# Side-chain swaps in a minibinder against a YceI-like protein

The binder covered a surface made mostly of loops, with neighboring strand and helix residues, on a lipid/polyisoprenoid-binding YceI-like domain-containing protein from Alphaproteobacteria. All structures and binding outcomes here were computed, and none was measured experimentally.

Target sequence: MNIPFGCAALSALVLTTSVASAEPSWIMRANESTLEFVIDIGGATVTGGFSDWTVTTLFDPAQPKTASLRVEIAMASVYVDDPRAQAIGNSTWLAVGNYPIAVFEAEGFDWAPDTGALTVHGGLALRDITQPLTLTGTLKANNGRGEAQITATIPRLRYDIGVGQEAVGTNVQLHGHFVATLQD

Starting 69-residue minibinder: MTTVRILDDGRREQINTYDNGITVRMREDPETWEPDITVYLPDDPDEEALEWLRDLVSFAGPENVTIEE

Modelled complex:
């Protein structure tokens, strides 16, 4: 007298609900990773960096052009080793009080696994201004471990950083060392 | 030598002593990030130290820098 409507449908749903594998996610190893920059002040080289930043990436080494990358930088974590640039967080420079987070985003890696050569075309949002930015360097990815050495040139004036500061070089050199491990 | 501390009013204070004899004390507002910088000069600073000071004052903004002699 009961109509058995749920048993067959539930069985069919179980057979058809296999979840496709998500593209692999990687976890950044912060204690093995660095993000540093180099600026020129009056002809002298000044080095700084950021101590709080994260990388979120989906990356299948067999399909690098399907990758996604997001780098978030806590701008309050900026440091410099030169007293001439200690005010780098102020409103003339990084304006950390107004723009506490910088973000780089990209889709797809141009990666040559045999040489490790890597190019990533993306956008950098800094001081609420977004501009194209290309990262270049190397990536080695094997045994669930990825290690990248990245460089980029940041034209600071396109982000209104230090406008009118003629003693400071207009191009900031960015150097990143990224270590990440595959999430299960 | 670099020392860093948080003051009772919440500002971050960083003091750096440099080989040229200049000491820089920066006190930074935690919300605005506008600095209050004091520079202590040695007796008879040389021309290199004065160029260094000029670069610091220009970078930080002269309204944010006090020079003690």
């Amino acid at each position: 007298m009961n109509i058995p409507f749920g048993c067959a449908a539930l069985s069919a749903l179980v057979l058809t609900t296999s979840v496709a594998s998500a593209e692999p996610s990687w976890i950044m190893r912060a204690n093995e990773s660095t993000l540093e920059f180099v600026i020129d002040i009056g002809g002298a080289t000044v080095t700084g960096g950021f101590s709080d930043w994260t990388v979120t990436t989906l990356f299948d080494p067999a399909q690098p052009k399907t990758a996604s990358l997001r780098v978030e930088i806590a701008m309050a974590s900026v440091y410099v080793d030169d007293p001439r640039a200690q005010a780098i967080g102020n409103s003339t420079w990084l304006a950390v009080g107004n723009y506490p987070i910088a973000v780089f985003e990209a889709e797809g890696f141009d990666w040559a696994p045999d040489t490790g050569a890597l190019t990533v075309h993306g956008g950098l949002a800094l001081r609420d201004i977004t501009q194209p930015l290309t990262l270049t360097g190397t990536l080695k990815a094997n045994n669930g471990r990825g290690e990248a050495q990245i460089t980029a040139t940041i034209p600071r004036l396109r982000y209104d950083i230090g406008v009118g500061q003629e003693a400071v070089g207009t191009n900031v050199q960015l150097h990143g060392h990224f270590v990440a491990t595959l999430q299960d | 030598m670099t020392t860093v501390r948080i003051l009772d009013d919440g500002r971050r204070e960083q003091i750096n002593t440099y080989d040229n004899g200049i000491t820089v004390r920066m006190r930074e507002d935690p919300e605005t990030w506008e600095p209050d910088i004091t520079v202590y000069l040695p007796d008879d600073p040389d021309e290199e130290a004065l160029e260094w000071l000029r670069d610091l004052v220009s970078f930080a903004g002269p309204e944010n820098v006090t020079i003690e002699e």

The site centered on the target loop from Asp82 to Asn90, together with Ile41, Ala76, Trp93, Val96, Gln165 and Val168. The binder met it with its strands and first helix. Each variant was built from, and compared with, the best design so far, called the parent sequence.

## 1. P35N

Binder Pro35, in strand 4, only grazed target Ala87 and Asn90. P35N pushed predicted binding upward and was carried forward. Asn35 packed against target Ala87. Replacing proline frees the backbone and restores its amide hydrogen, which may have helped the strand settle against the target loop.

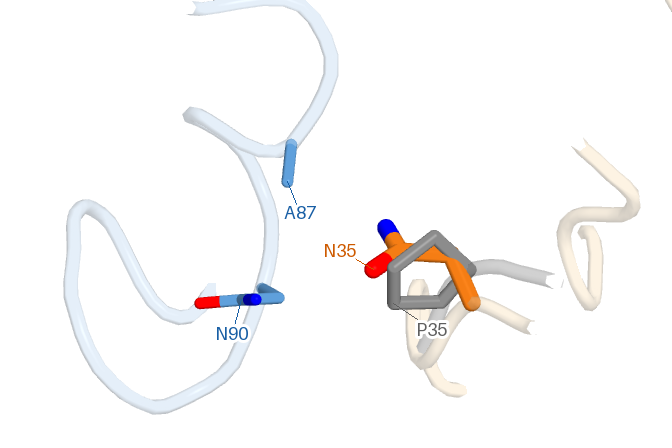
P35N beside target Ala87 and Asn90, with the old side chain gray, the new one orange and target residues blue, as in all close-ups. In every panel, a dashed line is a polar contact in that particular model; the text goes by what most predictions agree on, which may be fewer bonds.

## 2. N16H/E31Q

Binder Asn16, in strand 2, brushed target Gln86, and Glu31, in a loop, brushed target Gly97. The modeled complex suggested that N16H/E31Q left binding about the same, so the parent sequence stayed. His16 packed against target Pro83 and Gln86, while Gln31 remained peripheral. Binder Tyr18 lost a hydrogen bond to target Gln86, perhaps offsetting the added packing.

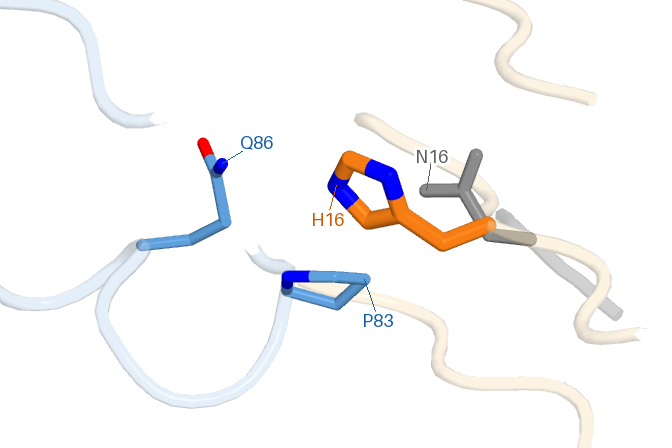
N16H with target Pro83 and Gln86.

## 3. D55H

Binder Asp55, in helix 1, lay against target Ile41 and Arg84 and formed a salt bridge with the arginine. Under D55H, predicted affinity held steady, and the swap was not adopted. His55 touched both residues without the salt bridge. That charge pair therefore seemed dispensable, possibly because surrounding water weakened it.

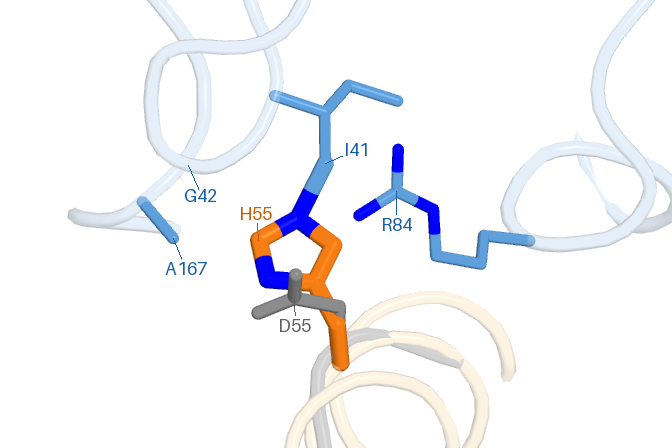
D55H with target Ile41, Gly42, Arg84 and Ala167.

## 4. E31W/F59H

Binder Glu31 had only slight contact with target Gly97. Phe59, in helix 1, nestled among target Ile41, Arg84, Ala85, Ala87, Ile88, Trp93 and Val168, and its backbone hydrogen-bonded to Trp93. By the model's reckoning, E31W/F59H was a far weaker binder than the parent sequence, and it was dropped. No reliable placement on the target emerged. Polar histidine plausibly suited the largely hydrophobic pocket poorly, although the bulky Trp31 could also have contributed.

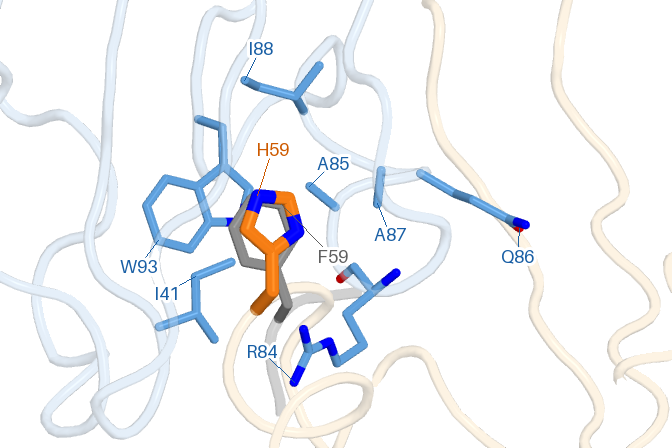
F59H with target Ile41, Arg84, Ala85, Gln86, Ala87, Ile88 and Trp93.

## 5. E34K

Binder Glu34, in strand 4, hydrogen-bonded to target Ser91. The E34K swap sharply reduced predicted affinity and was discarded. Lys34 made no persistent contact with the target. A carboxylate can accept hydrogen bonds and lysine's amino group cannot, which probably explains the lost link, though the charge reversal may also have mattered.

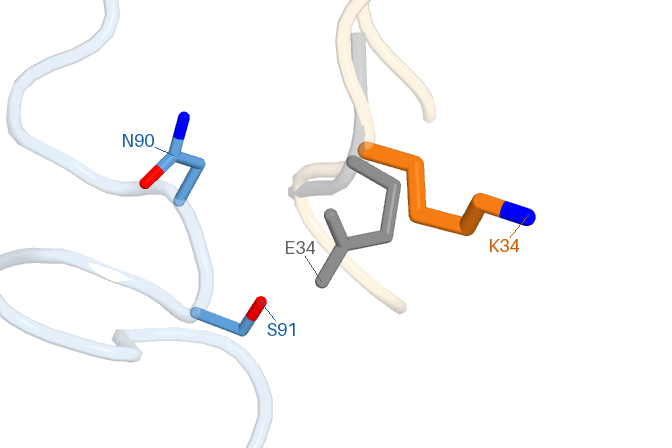
E34K with target Asn90 and Ser91.

## 6. N35K/F59V

Binder Asn35 rested on target Ala87, and Phe59 filled the pocket lined by target Ile41, Ile88 and Trp93. N35K/F59V drove predicted binding steeply downward, and neither swap was kept.

Lys35 added hydrogen bonds to target Gln86 and Asn90, and binder Glu34 gained packing. Val59, however, no longer reached target Ala87 or Ile88. Binder Tyr18, Trp33 and Ser58 also lost interactions with target Gln86, Gly89 and Gln165, respectively. An underfilled pocket was a likely cause, though the swaps were not separated.

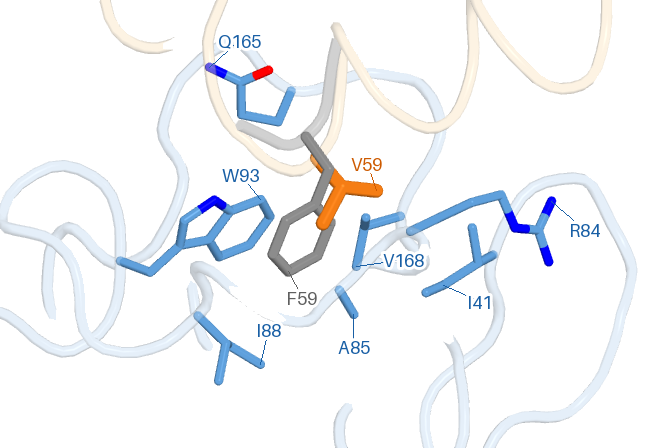
F59V with target Ile41, Arg84, Ala85, Ile88, Trp93, Gln165 and Val168.

## 7. W33Y/L56W

Binder Trp33, in strand 4, covered target Ala76, Val78, Gly89 and Val96, while Leu56, in helix 1, leaned on target Arg84. The model suggested that W33Y/L56W greatly loosened binding, so the parent sequence stood. The variant could not be positioned with confidence. Tyrosine may have covered the nonpolar patch less well, tryptophan may have crowded the helix face, or both.

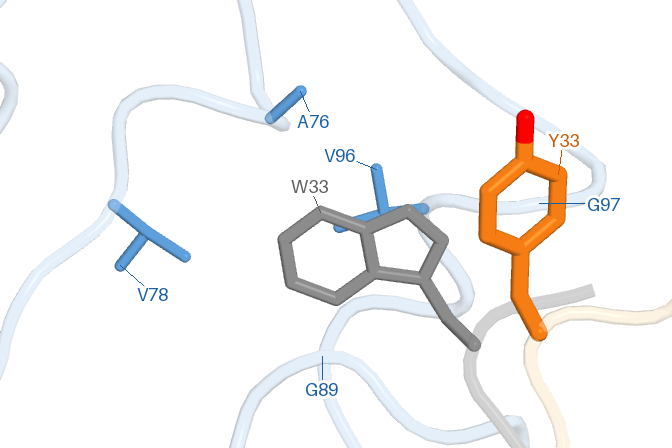
W33Y, laid onto the parent's pose, with target Ala76, Val78, Gly89, Val96 and Gly97.

## 8. E31Q/T32L

Binder loop residues Glu31 and Thr32 both skimmed target Gly97. Under E31Q/T32L, predicted affinity fell a long way, and the pair was rejected. Both new residues still only skimmed that glycine, and binder Trp33 gained contact with it, so the contacts did not explain the drop. Because E31Q had appeared in variant 2 without net harm, suspicion fell on T32L, which may have disturbed the loop preceding Trp33.

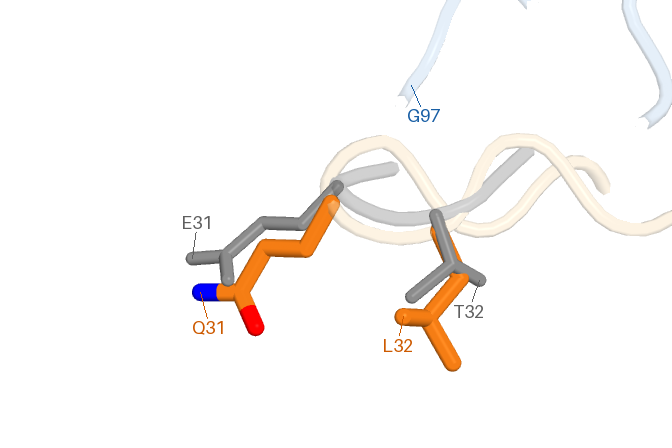
T32L and E31Q with target Gly97.

## 9. L56F

Binder Leu56 sat against target Arg84. By the model's reckoning, L56F bound more weakly than the parent sequence, and it was not retained. Phe56 reached target Pro83 as well as Arg84, and binder Met26 gained contact with target Ala87. However, binder Phe59 lost target Ala87, Asp55 lost its packing on target Arg84, and Tyr18 lost its hydrogen bond to target Gln86. The larger ring apparently gained contact at its neighbors' expense.

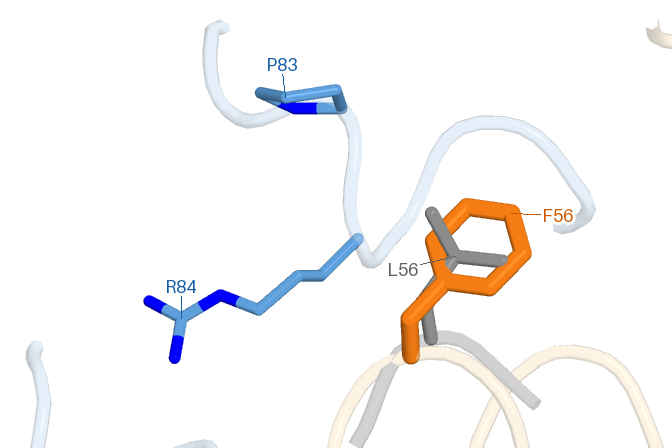
L56F with target Pro83 and Arg84.

## 10. W33G/F59A

Binder Trp33 lay across the target patch around Val78 and Val96, and Phe59 occupied the pocket beside target Trp93. W33G/F59A severely reduced predicted affinity and was set aside. No dependable bound arrangement was found. Removing both rings presumably eliminated much of the buried hydrophobic surface, but the share due to each swap was unknown.

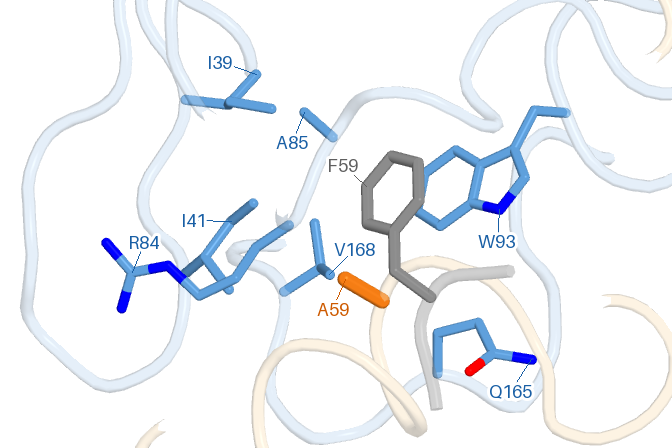
F59A with target Ile39, Ile41, Arg84, Ala85, Trp93, Gln165 and Val168.

## 11. I6T/E28Q

Binder Ile6, in strand 1, had no lasting target contact, and Glu28, in strand 3, just reached target Gln86. I6T/E28Q moved predicted binding upward, and both swaps joined P35N in the parent sequence. Neither new residue held a steady contact, and binder Tyr18 lost its hydrogen bond to target Gln86. The contacts thus offered no explanation, although an effect on the binder's fold or charge was possible.

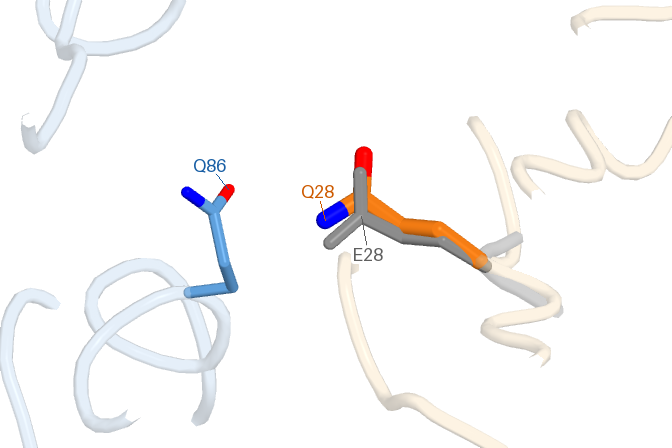
E28Q with target Gln86.

## 12. M26F/D55H

Binder Met26, in strand 3, packed against target Gln86, while Asp55 touched target Ile41 and paired with Arg84. The modeled complex suggested that M26F/D55H tightened binding, and both swaps were carried forward.

Phe26 spanned target Pro83 and Gln86, binder Leu56 gained contact with Pro83, and His55 touched only target Ile41. Aromatic rings pack well against proline, and D55H alone had been neutral, so Phe26 was the likelier contributor. It was never tested alone, however, and the parent sequence had changed since variant 3.

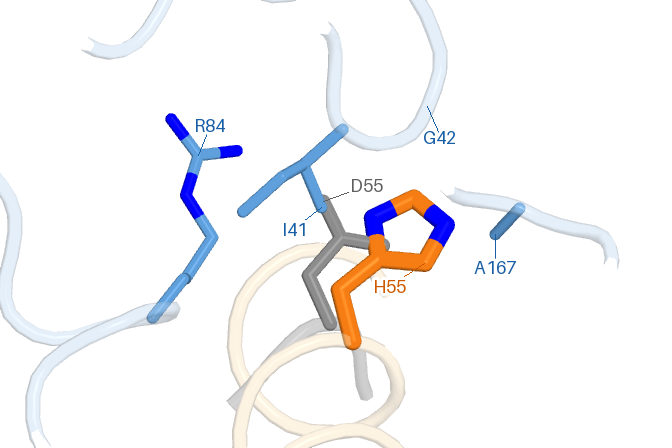
D55H with target Ile41, Gly42, Arg84 and Ala167.

## 13. N35L/L56Y

Binder Asn35 contacted target Ala87, and Leu56 now lay against target Pro83 and Arg84. Under N35L/L56Y, predicted affinity went down, and the parent sequence was retained.

Leu35 added packing on target Asn90, and Tyr56 added a hydrogen bond to target Gln86. Binder Ala60 gained a backbone hydrogen bond to target Asn90, and Trp33 traded target Val78 for Gly97. Meanwhile, binder His55 lost target Ile41, and Phe59 lost target Arg84. As with L56F, a ring at position 56 may have displaced its neighbors, though N35L could have shared responsibility.

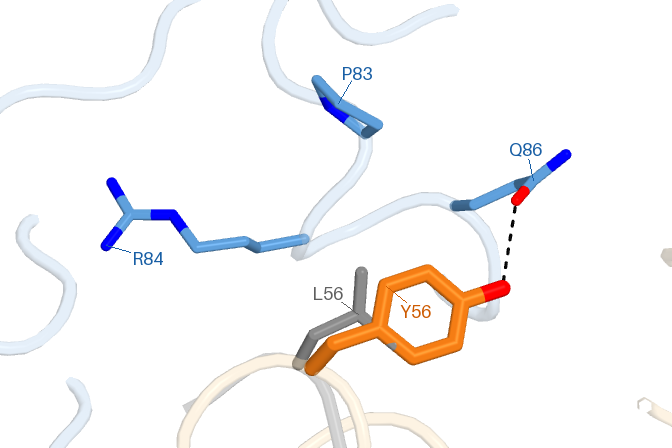
L56Y with target Pro83, Arg84 and Gln86.

## 14. W33T/F59Q

Binder Trp33 and Phe59 supplied the aromatic packing around target Val96 and Trp93, respectively. The model rated W33T/F59Q a much weaker binder than the parent sequence, and it went no further. Its position on the target was uncertain. Smaller, polar side chains were probably poor partners for these nonpolar surfaces, though their individual effects were unresolved.

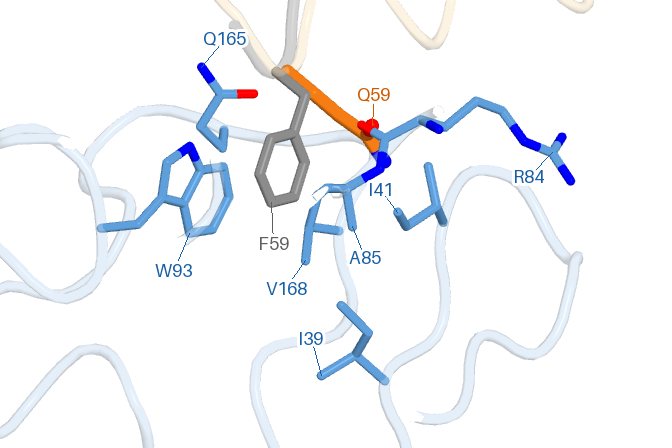
F59Q, laid onto the parent's pose, with target Ile39, Ile41, Arg84, Ala85, Trp93, Gln165 and Val168.

## 15. Q14K/F59M

Binder Gln14, in strand 2, hydrogen-bonded to target Gln86, and Phe59 reached across its pocket to target Ala87 and Ile88. Q14K/F59M reduced predicted affinity and was not kept. Lys14 merely grazed target Gln86. Met59 held most of the pocket but missed target Ala87 and Ile88, while binder His55 gained a hydrogen bond to target Arg84. Either the lost polar link or the incomplete filling could have caused the decline.

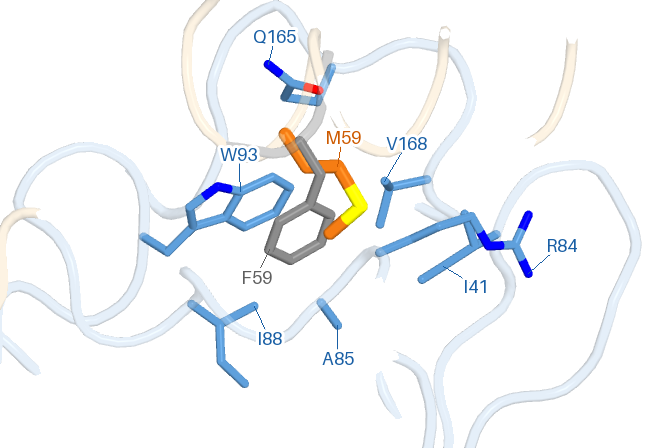
F59M with target Ile41, Arg84, Ala85, Ile88, Trp93, Gln165 and Val168.

## 16. R12A/F26Y

Binder Arg12, in strand 2, lightly touched target Gln86, and Phe26 packed on target Pro83 and Gln86. R12A/F26Y pushed predicted binding downward, leaving the parent sequence in place. Ala12 had no stable contact. Tyr26 kept target Gln86 but exchanged packing on Pro83 for a hydrogen bond to its backbone, and binder Leu56 also lost Pro83. Nonpolar cover of this proline may have been worth more than the new bond, although R12A could not be excluded.

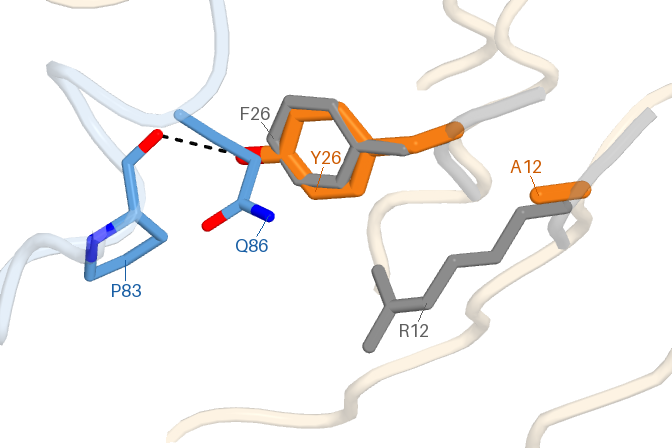
F26Y and R12A with target Pro83 and Gln86.

## 17. F59L

Binder Phe59 packed into the pocket that included target Arg84, Ala87, Ile88 and Trp93. The modeled complex suggested that F59L loosened binding greatly, and the swap was rejected.

Leu59 retained target Ile41, Ala85, Trp93 and Val168, along with the backbone hydrogen bond, but lost Arg84, Ala87 and Ile88. Binder His55 exchanged target Ile41 for a hydrogen bond to Arg84, and Leu56 lost target Pro83. This single swap indicated that hydrophobicity alone was insufficient, and that the pocket probably needed the reach and flat shape of the phenyl ring.

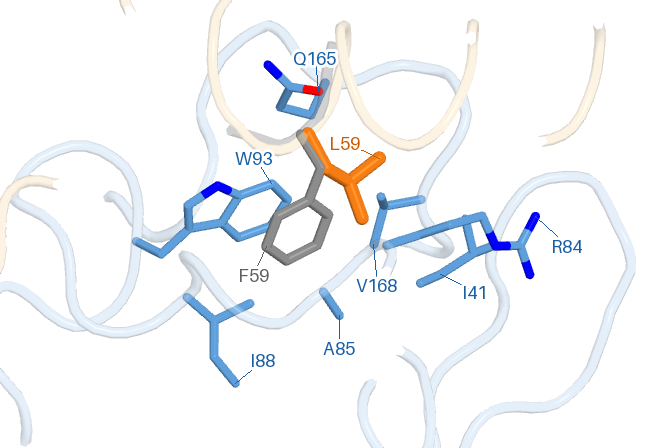
F59L with target Ile41, Arg84, Ala85, Ile88, Trp93, Gln165 and Val168.

## 18. A60W

Binder Ala60, in helix 1, made glancing contact with target Ala87 and Asn90. Under A60W, predicted affinity dropped steeply, and the swap was discarded. Trp60 hydrogen-bonded to the backbone of target Pro83, but binder Trp52 lost target Pro83 and Arg84, and His55 lost target Ile41. The bulky indole probably shifted the helix away from its original seat.

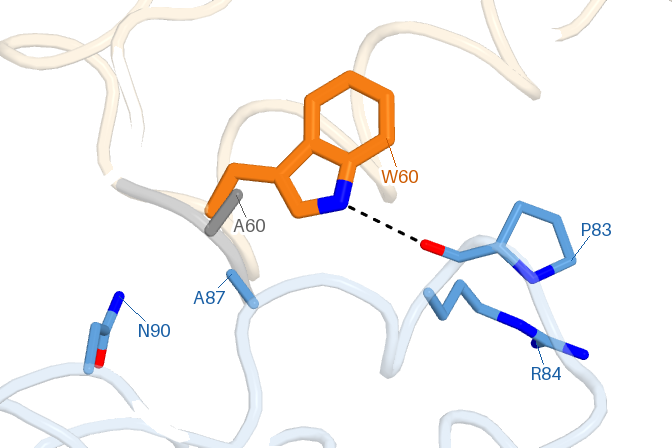
A60W with target Pro83, Arg84, Ala87 and Asn90.

## The best design and what the target favored

The best design was variant 12, carrying I6T/M26F/E28Q/P35N/D55H. It was predicted to bind far better than the starting design, with a confidently modeled interface.

Final sequence: MTTVRTLDDGRREQINTYDNGITVRFRQDPETWENDITVYLPDDPDEEALEWLRHLVSFAGPENVTIEE

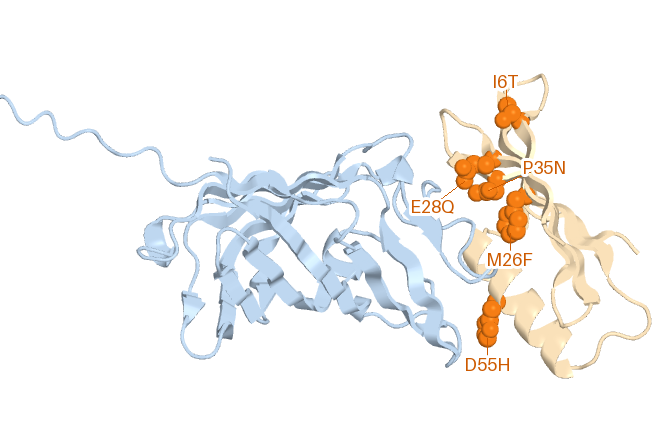
The final complex, with the target pale blue, the binder pale orange and side chains that differ from the start shown as orange spheres.

The predictions favored phenylalanine at binder position 59, filling the pocket formed by target Ile41, Ala85, Ile88, Trp93 and Val168. Every variant replacing it fared worse. They also favored keeping Trp33 on target Ala76, Val78, Gly89 and Val96, although it was only ever changed alongside another residue.

Around target Pro83 and Arg84, the favored arrangement was aromatic packing from binder Tyr18, Phe26 and Trp52, with a moderately sized leucine at position 56. Position 55 accepted histidine and needed no salt bridge. At the polar margins, the predictions supported asparagine over proline at binder position 35 and glutamate over lysine at 34, even though Glu34 was not among the final design's main contacts. Binder Gln14 and Ser58 supplied hydrogen bonds to target Gln86 and Gln165.

The predictions argued against smaller or polar residues at binder positions 33 and 59, aromatic rings at 56, tryptophan at 60 and, less certainly, leucine at 32. New hydrogen bonds did not rescue variants that lost existing packing, so the favored designs preserved the hydrophobic fit and added contact around it.